# Fitting a helical minibinder to S-adenosylmethionine decarboxylase

A β-sheet that mixes aliphatic side chains with histidines, hydroxyls and charges poses an awkward chemical problem: a binder must cover the hydrophobic patches while compensating the polar groups it takes away from water. That is the surface on offer in S-adenosylmethionine decarboxylase proenzyme from Bacillales.

Target sequence: MNTMGRHVIAELKDCNLEKLIDMQYMERVFVDAALEAGAEVREVVFHKFAPYGISGVVIISESHLTIHSFPEHKYASIDIYTCGDLDPHVAANYIMGSLEAKSTQSLELSRGIGPIKINQ

Starting minibinder, 67 residues: HHHKSGREMLRLADELLDASSRLSAAVAEFFAVQDDGDSSEEDYDDAAADIQQAAEEDQEAFQAIFQ

The predicted pose of the binder on its target:
């Protein structure tokens, strides 16, 4: 695949605890974030891991969105990989708002054609 | 098989999530190097290389889902 891609990796801090442990809500948030960004959802896989974290992926046509949550720290790590002219920040911002993150830090990678490039 | 079974899709998704977790950890380390006033150019280059390696593994895990 020679399609240009953008990959945002973000740390979400001081999130809403009740939302971080709610797997049905988390799944809905990530599906809706993908749809808000204009993506077509293909597969959704979410499950819990110890102690109360949620790991999940939404697979879209040519890319994916993932989360790993750590509710004991009110923290989540997300990554949003989109291709073509889709903007991964649309999905990232939707998720950050939905989980009520009080602060965030992010990095963007350019992927798909040539070397992976870190963009700050 | 021309279609992935539900069990195989779960396995591939778990592999992608593992790769994503390592990429997130590499990015977190990169942020830590940036914030450390004593970091050398070698520290920065090492952290950036770790991100590139983890991103390549993430891409491989993702591509396996569509094969």
């Amino acid at each position: 695949m020679n399609t240009m891609g953008r990959h945002v990796i973000a740390e979400l801090k001081d999130c809403n605890l009740e939302k971080l442990i709610d797997m049905q809500y988390m799944e809905r948030v990530f599906v809706d974030a993908a749809l808000e960004a204009g993506a077509e959802v293909r597969e959704v896989v979410f499950h819990k891991f110890a102690p109360y974290g949620i790991s999940g992926v939404v697979i879209i046509s040519e890319s994916h969105l993932t989360i790993h949550s750590f509710p004991e720290h009110k923290y989540a790590s997300i990554d949003i990989y989109t291709c073509g002219d889709l903007d991964p920040h649309v999905a990232a911002n939707y998720i950050m708002g939905s989980l009520e993150a009080k602060s965030t830090q992010s990095l963007e990678l350019s992927r798909g054609i040539g070397p992976i490039k870190i963009n700050q | 098989h021309h279609h992935k079974s539900g069990r195989e899709m779960l396995r591939l998704a778990d592999e992608l999530l593992d790769a994503s977790s390592r990429l997130s950890a590499a990015v977190a380390e990169f942020f830590a190097v940036q914030d450390d006033g004593d970091s050398s150019e070698e520290d920065y280059d090492d952290a950036a290389a770790d991100i590139q390696q983890a991103a390549e593994e993430d891409q491989e895990a993702f591509q396996a889902i569509f094969q």

The binder lays two helices against the sheet. Helix 1 runs from target V45, across T66 and D79, to I9 and L107. Helix 2 returns past target I118, R111 and H64 to I59. Each candidate is compared with the parent sequence, the best design at that point. Structures and outcomes alike are computed, by comparing predicted interfaces, and none is measured.

## 1. L23Q

L23Q is predicted to render the binder neither more nor less potent at binding the target. On helix 1, glutamine rests against target I9 as leucine does, suggesting that its methylenes are enough for this contact. Farther along, binder Q34 loses its hydrogen bond to target Q120. The parent sequence stands.

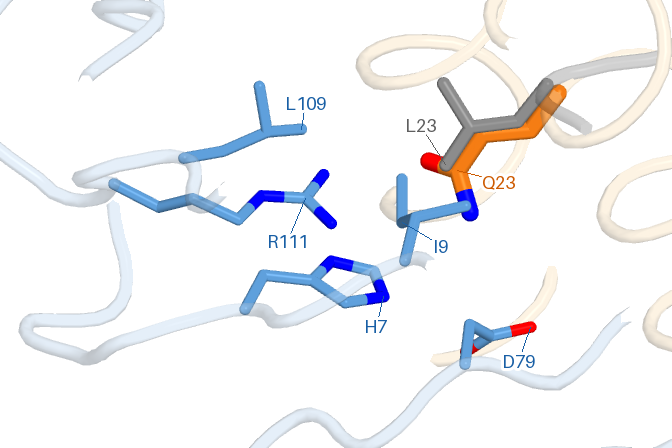
L23Q, with the old side chain gray, the new one orange, and target residues including I9 and D79 blue. These views use one predicted model apiece and draw its polar contacts as dashes; the discussion ignores those that don't recur across predictions.

## 2. A13L

The predicted affinity of the A13L variant, set against the parent sequence, comes out even. The helix 1 alanine touches only target V45, whereas leucine also reaches V57 and I59. Binder F62 gains contact with target I59 as binder I65 loses it, binder M9 leaves target E43, and binder S24 loses its hydrogen bond to target S77. Gains and losses may cancel, and alanine stays.

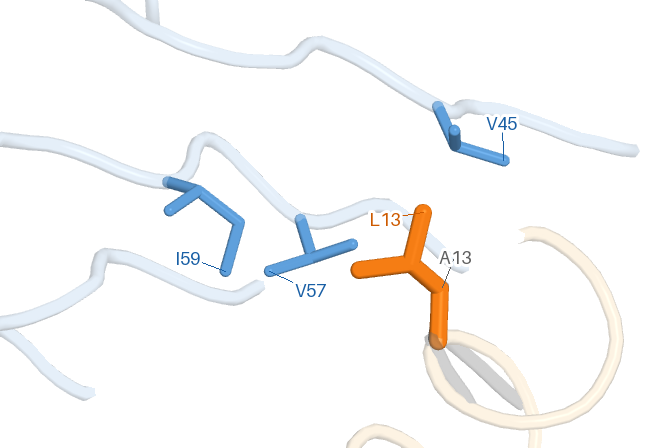
A13L beside target V45, V57 and I59.

## 3. L23N/V27E/F66N

Carrying L23N/V27E/F66N, the binder is severely impaired in predicted binding. Binder N23 stays against target I9 and adds a hydrogen bond to D79. Binder E27 bonds to the backbone of target L107, but brings its carboxylate close to target E11. On helix 2, N66 gives up the phenylalanine's contacts with target I59 and S61. Charge repulsion and lost packing are plausible causes, though they cannot be separated here. All three mutations are dropped.

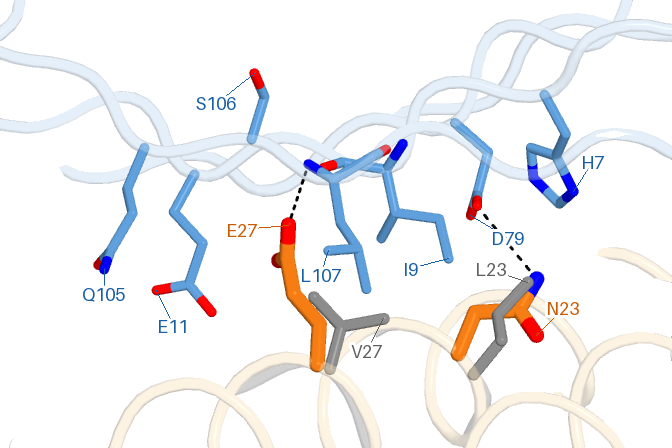
V27E and L23N near target I9, E11, D79 and L107.

## 4. L17M/D58K/F62V

Spanning both helices, L17M/D58K/F62V greatly weakens modelled binding. Binder M17 trades contact with target T66 for H47. Binder K58 still hydrogen-bonds to target H64, but pairs with target D79 in place of R111, while binder S20 loses its bond to D79. Binder V62 keeps target H64 and lets go of target E62 and S63. The new salt bridge apparently cannot offset the combined disruption, and the candidate is discarded.

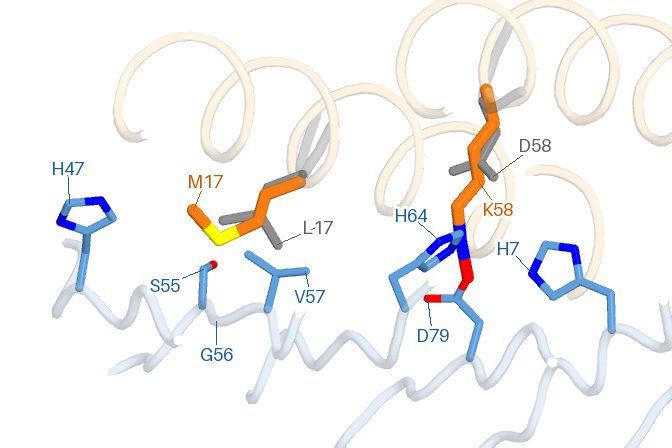
L17M and D58K with target H47, V57, H64 and D79.

## 5. Q59R

The computed effect of Q59R on binding is neutral. The helix 2 glutamine only grazes target R111, and arginine sets a like charge beside it. Binder D58 also sits close to target D79, and binder V27 slips off target L107. These changes look unfavorable, so the contacts do not explain the tolerance. The mutation is not kept.

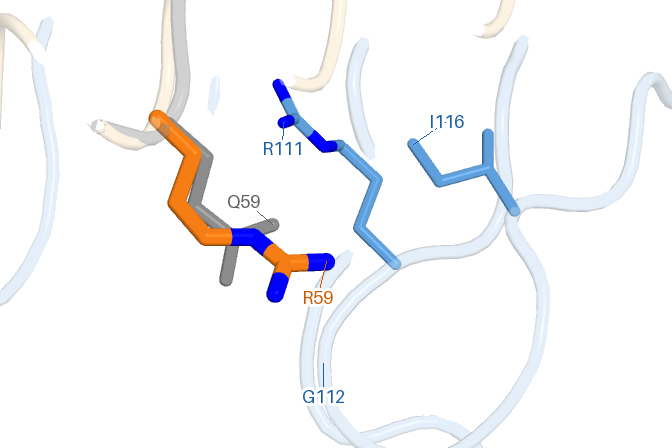
Q59R near target R111, G112 and I116.

## 6. V27L

V27L is expected to render the binder less potent at binding the target. Leucine preserves this helix 1 position's contacts with target I9 and L107 and extends to A10 and E11. New hydrogen bonds form to target H68, while the one to target Q120 disappears. The contacts alone do not account for the decline, although the longer side chain may fit less comfortably. Valine stays.

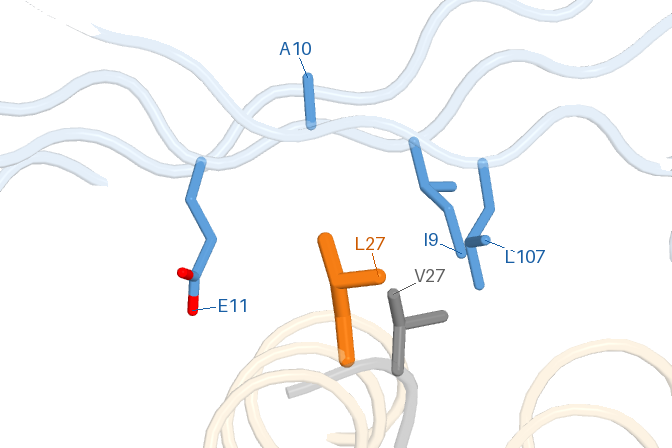
V27L against target I9, A10, E11 and L107.

## 7. F30L

In modelled affinity, the F30L variant comes out level with the parent sequence. Late in helix 1, phenylalanine spans target L107, I118 and Q120, of which leucine retains only L107. Hydrogen bonds to target S77 and the I116 backbone also lapse. The ring's extra reach seems dispensable, but with no gain the parent sequence is retained.

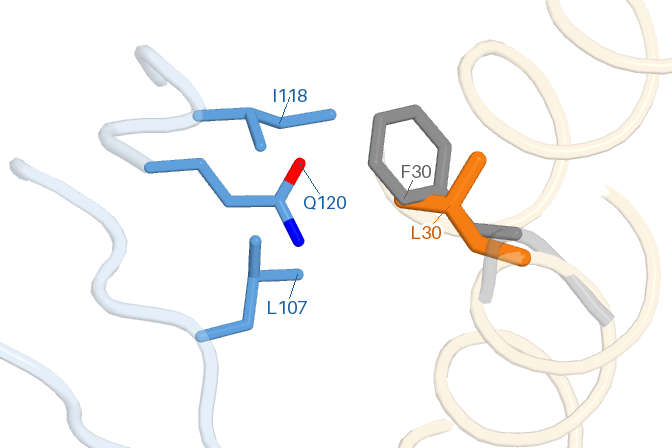
F30L with target L107, I118 and Q120.

## 8. I51L/F66E

With I51L/F66E, both on helix 2, the binder is essentially unchanged in predicted binding. Binder L51 holds target I118 but loses L109. Binder E66 exchanges packing against target I59 and S61 for a salt bridge to target R42, which may compensate for the missing ring. Neither mutation is carried forward.

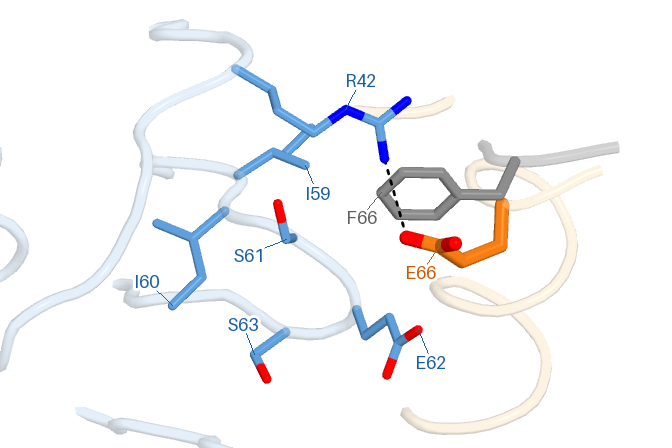
F66E near target R42, I59 and S61.

## 9. S24K

In the middle of helix 1, S24K strengthens predicted binding. Serine offers just a hydrogen bond to target S77. Lysine lies along target S77, I78 and D79, hydrogen-bonds to T66 and H68, and forms a salt bridge with D79, which loses its bond to binder S20. The likely advantage is reach, since a long side chain can cover this polar patch while engaging its groups. This becomes the parent sequence.

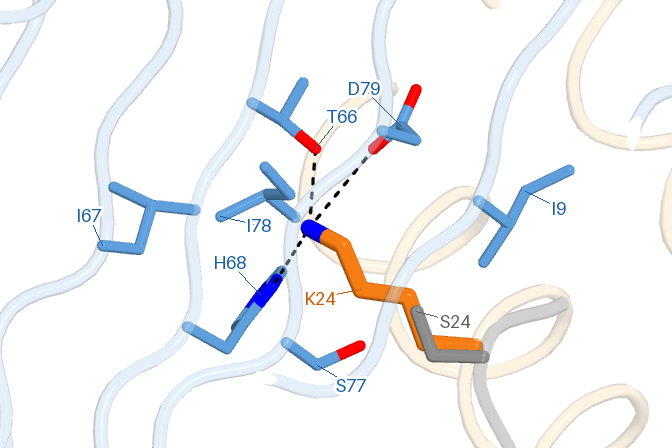
S24K among target T66, H68, S77, I78 and D79.

## 10. L17I/Q59G

The effect of L17I/Q59G on computed binding is positive. Binder I17 keeps target G56, V57 and H68 but releases S55 and T66. Glycine removes the hydrogen bond that binder Q59 makes to target Y81 in the current parent sequence. Elsewhere, binder K24 gains packing against target I67, and binder A55 against target I116. The helices may settle better, though neither mutation can be credited alone. Both are carried forward.

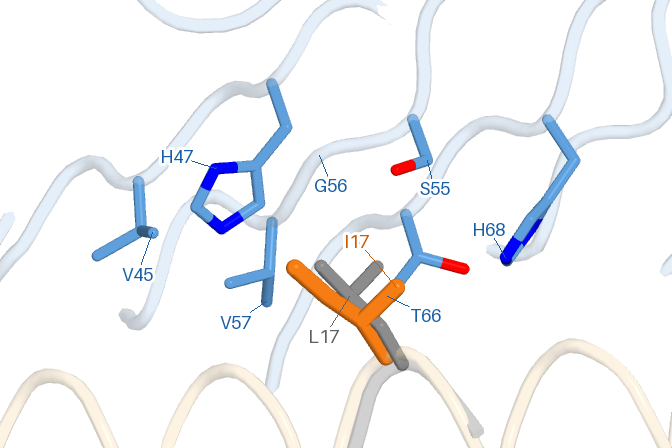
L17I beside target S55, G56, V57, T66 and H68.

## 11. R7P

R7P leaves the binder's predicted potency about where it was. Neither arginine nor proline makes a lasting target contact from this early position in helix 1. Proline usually disrupts helices, but is often tolerated near their beginning, which may apply here. Arginine is retained.

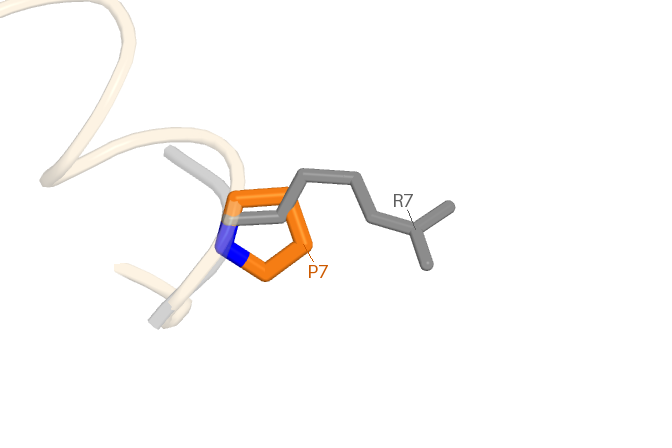
R7P, with no target residue close enough to be drawn.

## 12. D14N/S20A/F62E

Set against the parent sequence, the D14N/S20A/F62E variant comes out ahead in predicted affinity. Binder N14 preserves the hydrogen bond to target H47, and binder A20 still touches target T66. At binder position 62, a ring lying against target E62, S63 and H64 gives way to a glutamate that contacts target S63 and Y81 and hydrogen-bonds to both the backbone and side chain of H64. Those bonds are a tempting explanation, but the mutations arrive together. All three enter the parent sequence.

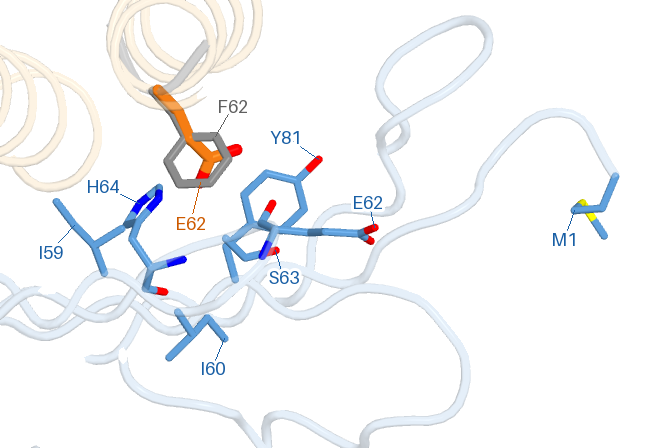
Binder mutation F62E with target E62, S63, H64 and Y81.

## 13. A13V/F31L/A55R

Carrying A13V/F31L/A55R, the binder is greatly impaired in modelled binding. In the parent sequence, binder A13 faces target V45, binder F31 covers target E11 and Q105 through L107, and the backbone of binder A55 bonds to target R111. The variant cannot be placed reliably on the target, so there are no new contacts to interpret. Losing the ring or bringing arginine toward target R111 could each contribute. The candidate is discarded.

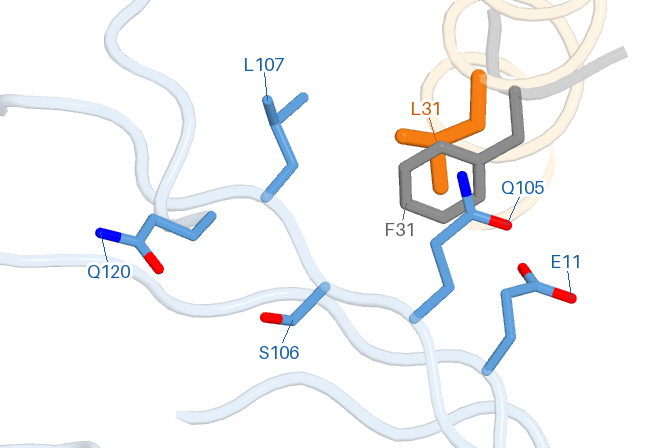
F31L shown with target E11, Q105, S106 and L107.

## 14. K24H/A55D/F66S

The triple mutation K24H/A55D/F66S weakens predicted binding. Binder H24 hydrogen-bonds to target T66, S77 and D79 but lacks lysine's salt bridge. Binder D55 gains a salt bridge to target R111 and a hydrogen bond to target H7, while binder S66 abandons target I59, S61 and E62. The new polar contacts may not repay their desolvation and the lost packing. The parent sequence stands.

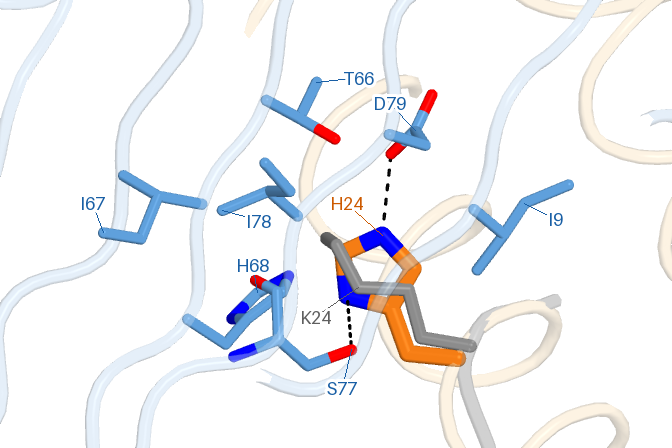
K24H among target T66, H68, S77 and D79.

## 15. N14D/E62L

The predicted effect of N14D/E62L on binding is neutral. Binder D14 keeps the hydrogen bond to target H47. Binder L62 cannot reproduce glutamate's bonds to target H64, but nestles against S63, H64 and Y81. Packing can apparently substitute here, which cautions against attributing candidate 12's gain to those bonds alone. Neither mutation is kept.

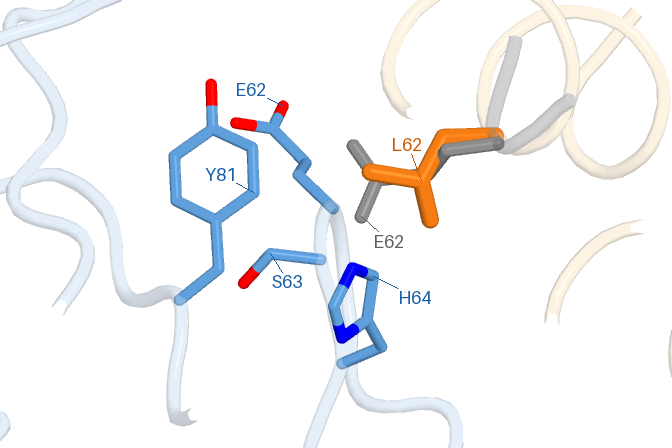
Binder mutation E62L beside target E62, S63, H64 and Y81.

## 16. F31V/G59S

F31V/G59S is predicted to render the binder less potent. Where binder F31 covers target E11, Q105, S106 and L107, valine merely brushes L107, and helix 1 also loses the contacts of its L10 and L23. Binder S59 adds a hydrogen bond to target R111. Loss of the aromatic surface seems the likelier cause, in keeping with candidate 13, although neither candidate isolates it. Both mutations are dropped.

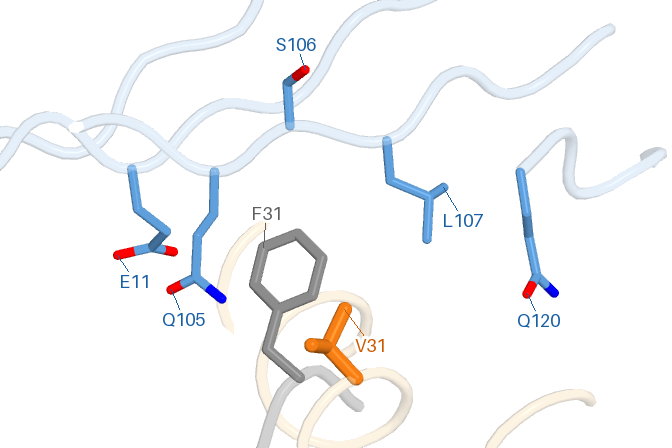
F31V near target E11, Q105, S106 and L107.

## 17. K24F/Q52I/Q53K

The computed affinity of the K24F/Q52I/Q53K variant comes out even with the parent sequence. Binder F24 forfeits lysine's polar bonds but spreads over target I9, T66 through H68, and S77 through D79. Binder I52 replaces a hydrogen bond to the target I116 backbone with packing against I116 and I118, while position 53 stays clear of the target. Coverage at position 24 may therefore matter as much as charge, unless the isoleucine masks a loss. The parent sequence is unchanged.

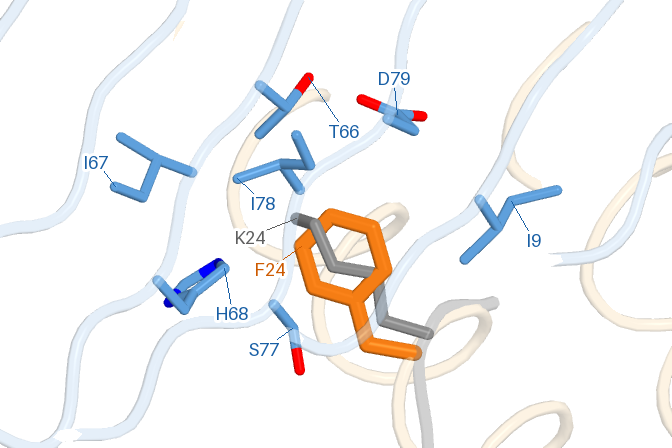
K24F against target I9, T66, H68, S77 and D79.

## 18. I17L/D58N

Bearing I17L/D58N, the binder is expected to bind about as well as the parent sequence. Binder L17 regains target S55, T66 and H68. Binder N58 replaces the salt bridge to target R111 with a hydrogen bond and loses the bond to target H64, but also removes a negative charge from beside target D79. These effects may balance, and neither mutation is retained.

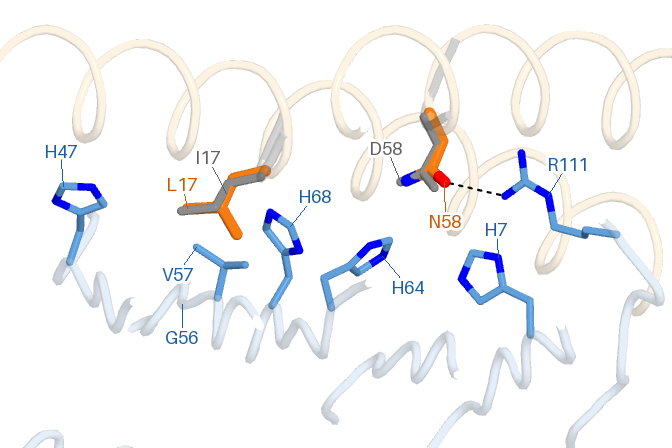
I17L and D58N with target G56, V57, H64, H68 and R111.

## 19. Q34M

At the far end of helix 1, Q34M leaves predicted binding as it is. Glutamine's hydrogen bond to target Q120 gives way to a glancing contact. Binder E62 swaps its bond to the target H64 backbone for one to target S63, and binder D58 loses its bond to H64. The peripheral bond to Q120 appears to contribute little. The mutation is not adopted.

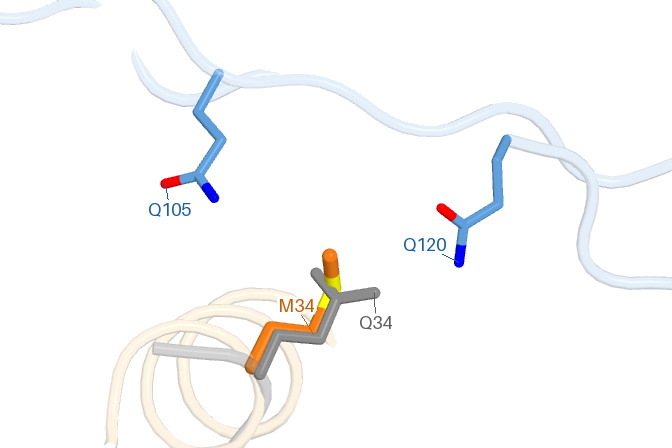
Q34M near target Q105 and Q120.

## What this target wants from a binder

The best design is candidate 12, which carries D14N/L17I/S20A/S24K/Q59G/F62E relative to the start. It has a confidently modelled interface and is predicted to bind far better than the starting design.

Final sequence: HHHKSGREMLRLANELIDAASRLKAAVAEFFAVQDDGDSSEEDYDDAAADIQQAAEEDGEAEQAIFQ

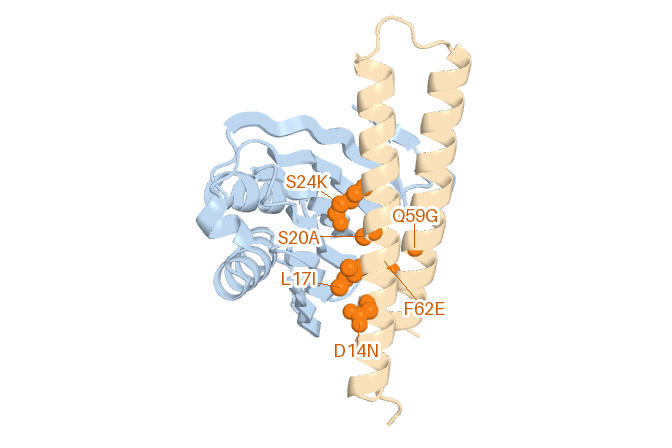
The final complex, with the target pale blue, the binder pale orange, and side chains that differ from the start as orange spheres.

The predictions favor a long side chain at binder position 24, covering the patch formed by target T66, H68, S77 and D79. Lysine there is the only gain traced to a single mutation, and phenylalanine holds level in combination. Around it, they favor hydrophobic support from the binder: isoleucine or leucine at 17 over target V57, valine rather than leucine at 27 over target I9 and L107, and probably phenylalanine at 31.

On helix 2, the predictions accept aspartate or asparagine at 58 facing target R111, and glutamate or leucine at 62 against target H64 and Y81. The best design has small residues at 55 and 59, and phenylalanine at 66 against target I59, though a glutamate reaching target R42 is tolerated. Binder positions 7, 13, 23, 30 and 34 each accept a single substitution with little predicted effect.

The changes to avoid are mostly inferred from combined mutations: an acid at binder position 27 beside target E11, positive charge at 55 or 58 near target R111, a smaller side chain at 31, and short polar residues at 66 that lose touch with the target. Extra contacts alone do not reliably improve predicted binding on this sheet.